# Nanobody variants against a bacterial plasmid maintenance system killer protein

The target is a bacterial plasmid maintenance system killer protein.

Target sequence: MIKDFKDKGLSELFETGKTSKIDQKMHQRIKVRLDRLEQAASPSDMRLPGFNFHPLSGFNPTRYTVHVNGPWCITFEFLNGDAYNVDFEQYH

Starting nanobody, numbered sequentially along the chain: EVQLVESGGGLVQPGRSLTLSCAASGFTIDDFSMGWYRQAPGKQRELVAAIGDGSTYYADSVKGRFTISRDNAKNSIYLQMNSLRPEDTALYYCAADDLRTDEEYWGQGTQVTVSS

The two are predicted to dock like this:
């Protein structure tokens, strides 16, 4: 389950289905990725075709990323079936 | 040579059903996460359904209407599409992601057109 968000646009989109903080063209892709993350039992459940899932180097605890659109990614930590500090970041 | 080959697309009337098939060759799907994407003209490719190690995912727009399934013995996945709507019109792609190595494979797509 997702336990908290660092990005308010993501939390609004996840909880209400809409937000003005993120370009609407990305909303569907974000909802898909957040819906999967909510149901994930382990980080590897996020390894789906087109998500480009991988761990980010240099973080303790480990952070993971999935790609959304252009430079934009959803990043998160994962522990015991739960996702933490879910964020929306630009990454190359 | 690794291939994913989709079939089963076509022109159908709204409310009807289609079954899409995707046959894999050059690898076995047992250790892969598999999925169906679709792309309508002028839109970005979107994930429709996925099947991994014991779990499934469906986009909200298709929940209750579409069913993904896996048959490892036939090295294939399927998408049963019921109650089709005009907004389901798209090119449907099969995709695979190796759960161990991050290698991705994509099919060429099969066209589904839902129109009166």

All structures and effects on binding described here are computed predictions rather than measurements.

## Y57I

Tyr57, in the binder's CDR2, rests against the target's helical residues Val32 and Arg36. Can a smaller, branched isoleucine do the same job?

Result: The variant comes out behind the starting design in the prediction, so the start remains the incumbent, the best design so far. No reliable pose emerges, but isoleucine may lack the reach and flat face of the ring.

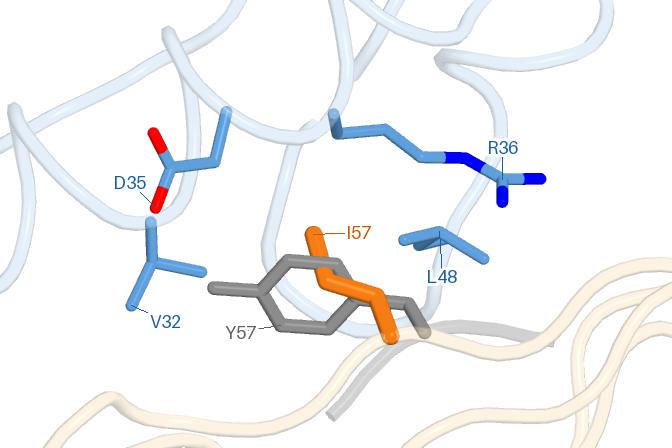
Y57I near target Val32, Asp35, Arg36 and Leu48, with the old side chain gray, the new one orange and target residues blue. Only one of the repeated predictions is pictured each time, with dashes for its possible hydrogen bonds; the text counts only contacts that most of the models share.

## S33W

Ser33 in CDR1 only grazes the target's loop residues Arg47, Leu48 and Pro49. What happens with a large tryptophan there?

Result: The prediction puts this variant far behind, with no dependable placement on the target. There is probably too little room for an indole.

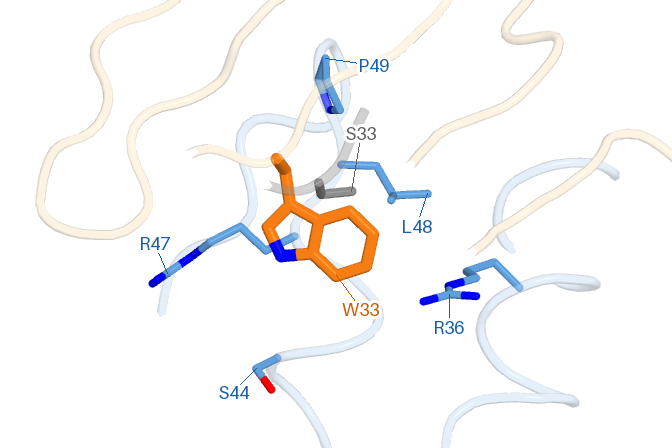
S33W beside target Arg47, Leu48 and Pro49.

## R100S

The binder's Arg100, in CDR3, brushes target Arg47. Does trading its positive charge for a small, neutral serine matter?

Result: The variant comes out about level and is not kept. Ser100 has no consistent target contact, suggesting that this side chain matters little at the interface.

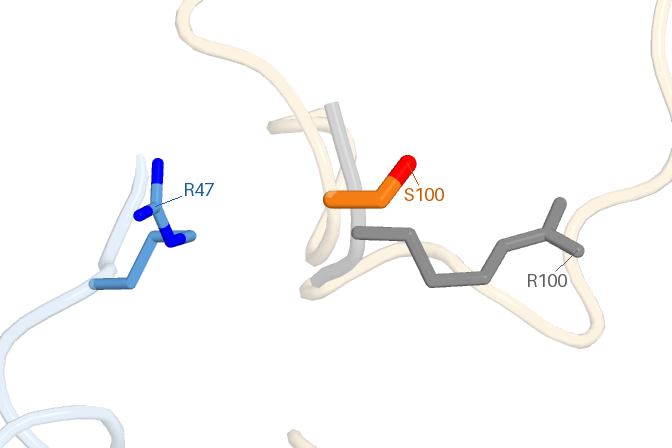
R100S near target Arg47.

## E104M

Glu104 in CDR3 hydrogen-bonds to the backbone of target Gly50. How does methionine, similarly long but nonpolar, compare?

Result: It falls behind the incumbent in the prediction. The pose is uncertain, though losing the hydrogen bond is a plausible cause.

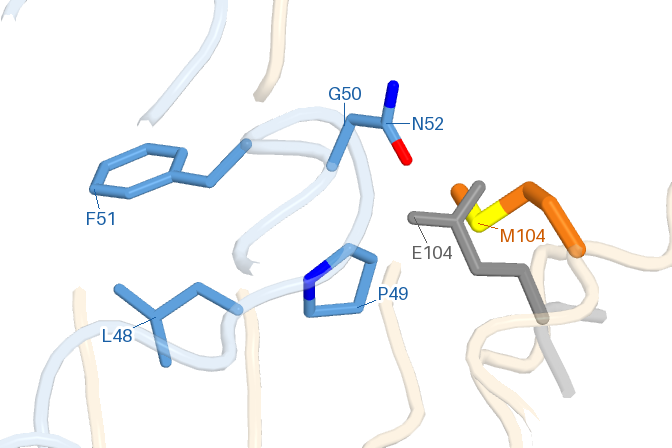
E104M beside the target loop from Leu48 to Asn52.

## E104Q

Glutamine has the shape of binder Glu104 and can hydrogen-bond, but carries no charge. Is that enough opposite target Gly50?

Result: This variant also comes out behind, without a trustworthy pose. A charged carboxylate may accept the backbone hydrogen bond better than an amide does.

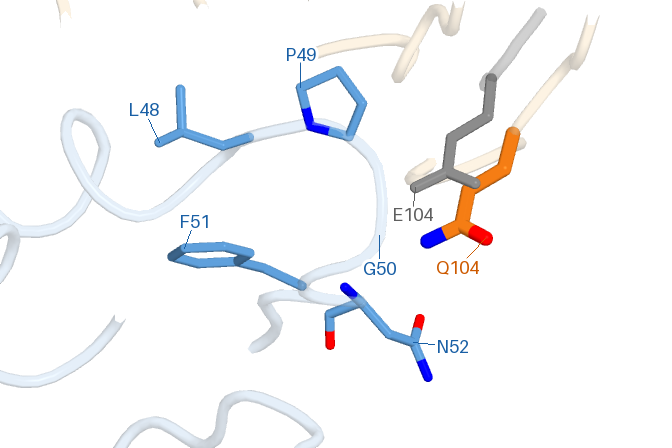
E104Q near target Pro49, Gly50 and Phe51.

## E104Y

Tyrosine offers a ring and a hydroxyl. Can these stand in for the bond between binder Glu104 and target Gly50?

Result: Tyrosine trails in the prediction, again with no reliable pose, and Glu104 stays. All three replacements remove the carboxylate, which appears to be what this loop favors.

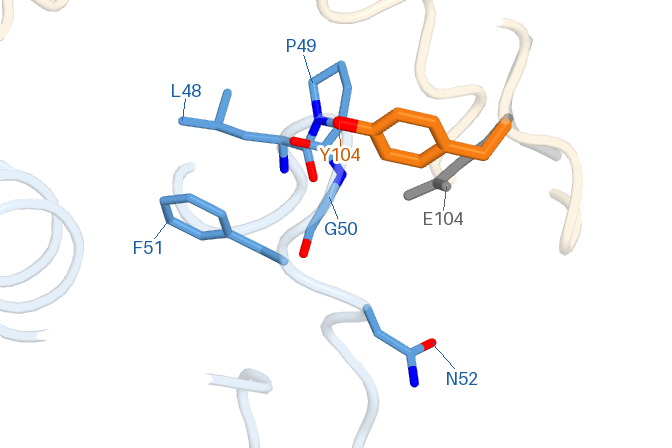
E104Y laid onto the incumbent's pose, near target Pro49, Gly50 and Asn52.

## D102Y

Asp102 in CDR3 forms a salt bridge with target Arg47. What follows if tyrosine takes its place?

Result: The two designs finish roughly even, and the incumbent stands. Tyr102 lies against target Arg47, His54 and Pro55. Binder Asp97 now forms a salt bridge with Arg47, the backbone of binder Asp98 bonds to that same arginine, and binder Glu104 bonds to the backbone of target Asn52. These gains may offset the loss of the original bridge and of binder Ala50's contact with target Leu48.

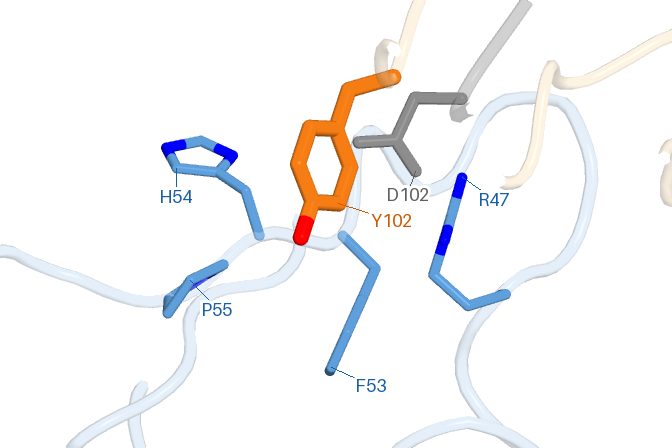
D102Y with target Arg47, Phe53, His54 and Pro55.

## Y57W

Binder Tyr57 lies on target Val32 and Arg36. How does the larger ring system of tryptophan fare?

Result: The variant comes out far ahead in the prediction and becomes the incumbent. Trp57 keeps both contacts and adds a hydrogen bond to target Asp35, while binder Ser33 settles against target Leu48. The indole seems to suit this helix by combining a broad face with an NH donor, neither of which isoleucine offers.

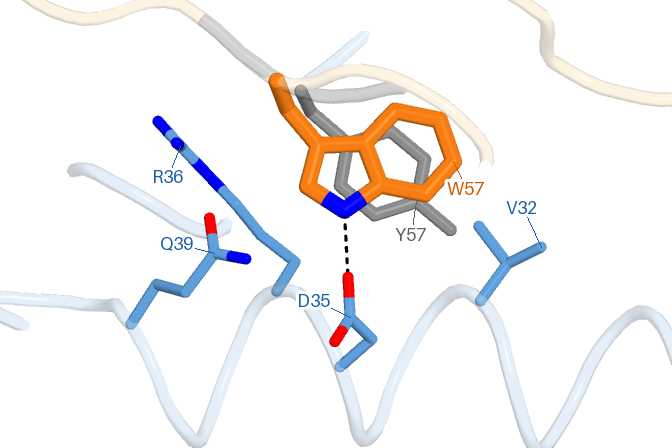
Y57W with target Val32, Asp35, Arg36 and Gln39.

## G52S

Gly52 in CDR2 makes no lasting contact with the target. Does giving it a serine side chain change anything?

Result: Serine moves ahead in the prediction and is carried forward with Trp57. It touches target Arg36 and Leu48 only lightly, and binder Glu104 gains packing against target Pro49. These contacts explain little, though serine may steady CDR2 by being less flexible than glycine.

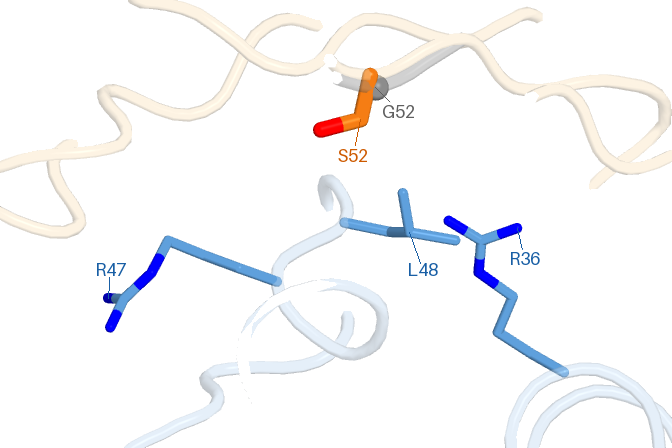
G52S near target Arg36, Arg47 and Leu48.

## T56V

Thr56 in CDR2 hydrogen-bonds through its backbone to target Gln39. What does valine, with a methyl in place of the hydroxyl, do here?

Result: The prediction is essentially a tie, so threonine stays. Val56 makes the same backbone bond, which probably explains why the replacement hardly registers.

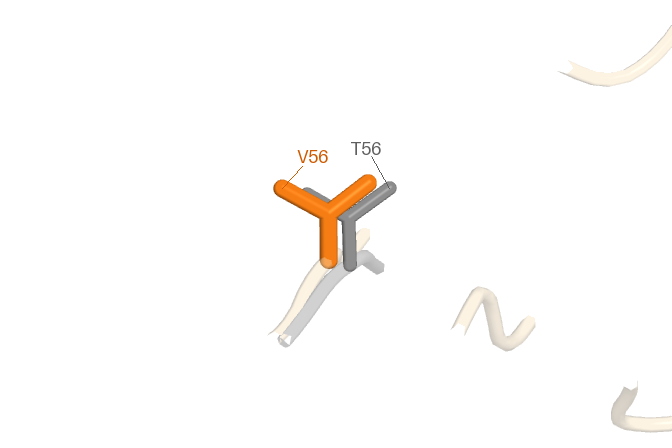
T56V, with no target residue close enough to be drawn.

## G35L

The binder's Gly35, in CDR1, is just in reach of target Pro49. How does a hydrophobic leucine fare next to that ring?

Result: It lands far behind the incumbent, and the complex cannot be modelled with confidence. The likely reason is that leucine takes up space Pro49 needs.

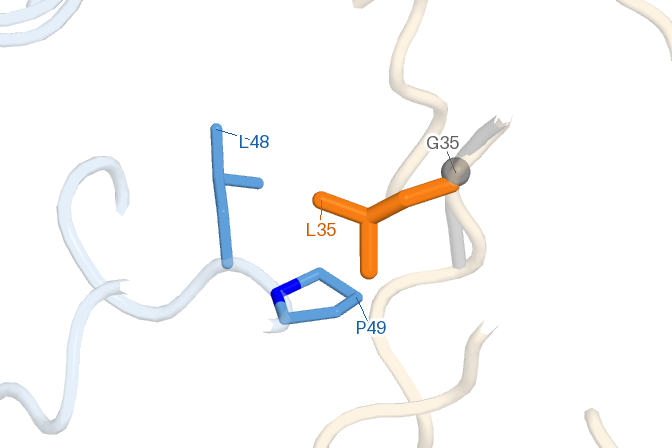
G35L laid onto the incumbent's pose, beside target Leu48 and Pro49.

## D102L

Binder Asp102 still pairs with target Arg47. Can leucine substitute for it?

Result: This variant comes out far behind in the prediction. Leu102 merely skims target Asn52, Phe53 and His54, and binder Glu104 loses its packing on target Pro49. Tyrosine also gives up the salt bridge, in an earlier incumbent, but brings compensating contacts that leucine apparently cannot supply.

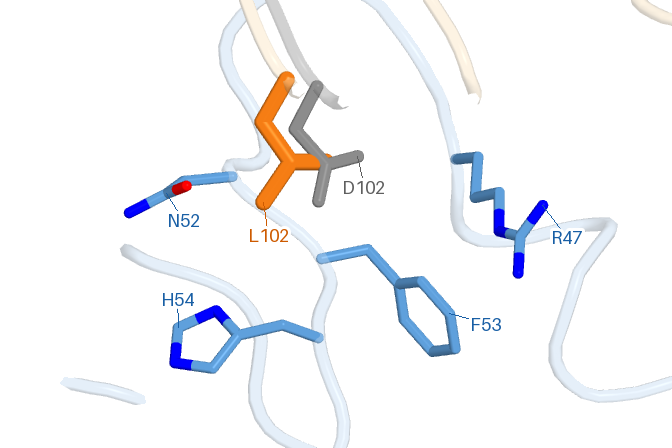
D102L with target Arg47, Asn52, Phe53 and His54.

## D97A

Asp97 in CDR3 sits against target Leu48 and Pro49. What is the effect of trimming it to alanine?

Result: Alanine comes out ahead in the prediction and joins Trp57 and Ser52 in the incumbent. Ala97 keeps only the Pro49 contact. Removing a charge from beside two nonpolar residues probably saves more in the cost of shedding water than it loses in packing.

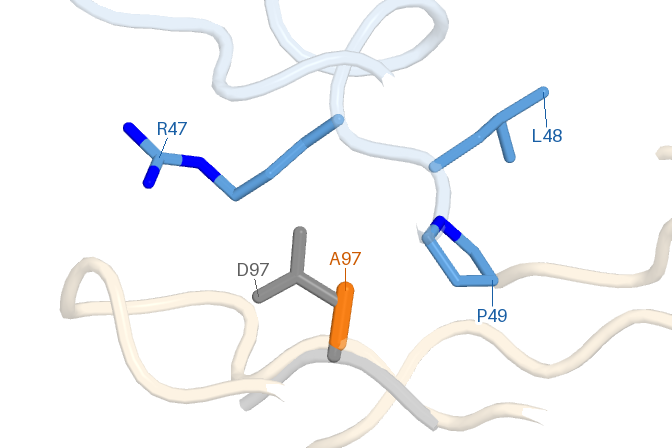
D97A beside target Arg47, Leu48 and Pro49.

## A95L

Ala95 in CDR3 also contacts target Pro49. What does the extra bulk of leucine bring?

Result: The variant drops far behind in the prediction. Leu95 still meets Pro49, but binder Leu47 loses its packing on target Phe51, as does binder Glu104 on Pro49. Binder Ser33, Thr56 and Trp57 gain contacts with target Pro49, Arg36 and Leu48, respectively. The pattern suggests that leucine pushes the target into a less favorable seat.

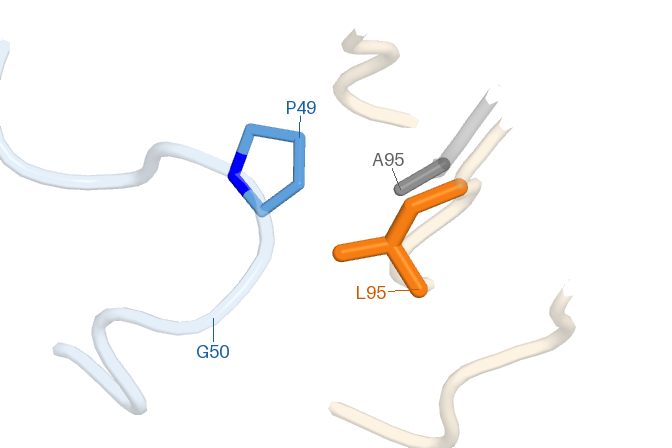
A95L near target Pro49 and Gly50.

## A95V

Valine is a smaller step up from binder Ala95. How does it do against target Pro49?

Result: It comes out behind, though by less than leucine, and alanine stays. Val95 keeps the Pro49 contact, and binder Asp60 is no longer close to the like-charged target Asp35, but binder Leu47 again loses target Phe51. The penalty seems to grow with side-chain size.

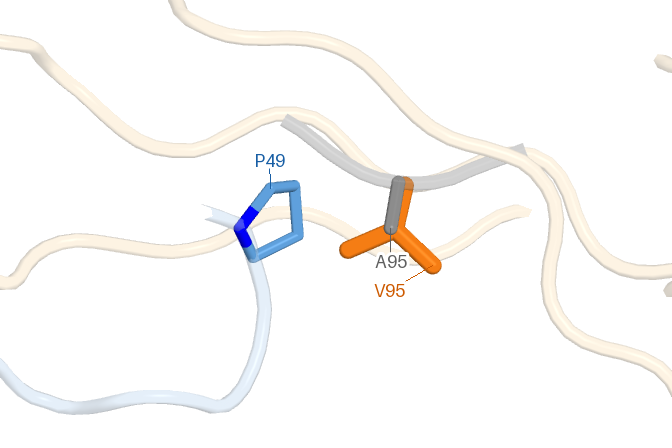
A95V beside target Pro49.

## W57P

Binder Trp57 covers target Val32 and Arg36 and hydrogen-bonds to Asp35. What happens with a compact, rigid proline instead?

Result: The prediction leaves proline far behind the incumbent. Pro57 makes only glancing contact with target Arg36 and Leu48, and binder Glu46 loses its hydrogen bond to target Gln28. As with isoleucine, the missing aromatic face is a likely cause, and proline may also distort the backbone.

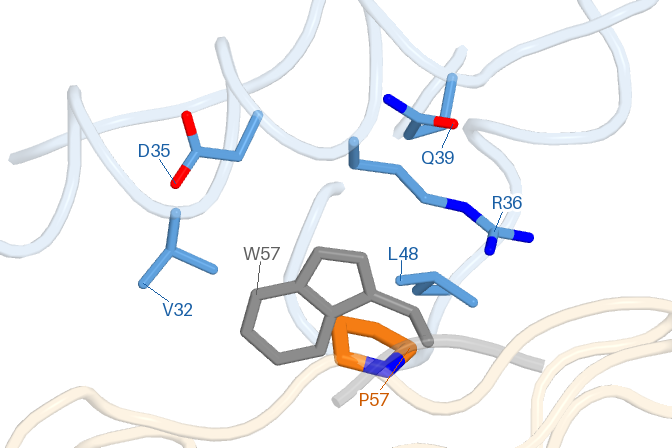
W57P with target Val32, Asp35, Arg36 and Leu48.

## Y57W+G52S+D97A

The best design overall carries Y57W+G52S+D97A. It comes out far ahead of the start in the prediction, with a confidently modelled interface.

Final sequence: EVQLVESGGGLVQPGRSLTLSCAASGFTIDDFSMGWYRQAPGKQRELVAAISDGSTWYADSVKGRFTISRDNAKNSIYLQMNSLRPEDTALYYCAAADLRTDEEYWGQGTQVTVSS

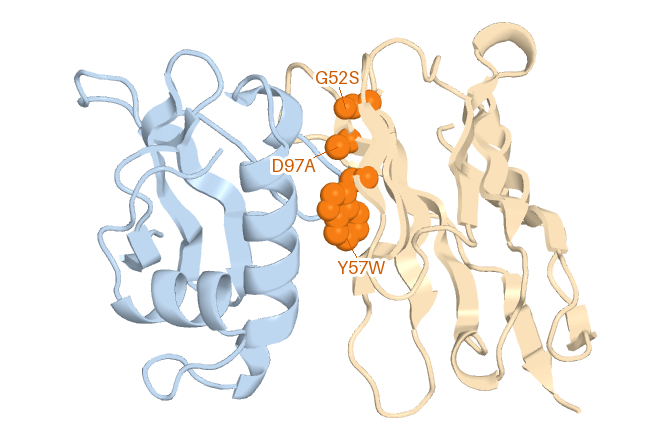
The final complex, with the target pale blue, the binder pale orange and the side chains from Y57W+G52S+D97A as orange spheres.

## What this target wants from a binder

Against the target's helical surface at Val32, Asp35 and Arg36, the predictions favor a broad aromatic with a hydrogen-bond donor at binder position 57, tryptophan being the best tried. Binder Ser55 and the backbone of Thr56 add hydrogen bonds nearby, and serine is preferred to glycine at 52.

Against the target loop from Arg47 to Phe51, they favor small binder residues that leave room for Pro49, namely Ser33, Gly35, Ala95 and Ala97, along with glutamate at 104 for the backbone of target Gly50. The binder's framework residues Tyr37 and Leu47 also contact this loop, though no variant tests them. Binder position 102 accepts aspartate or tyrosine, and the replacements at 56 and 100 make little difference.

The predictions argue against bulk at binder positions 33, 35 and 95, and against leucine at 102. They also disfavor keeping aspartate at 97, giving up the aromatic ring at 57, or removing the carboxylate at 104.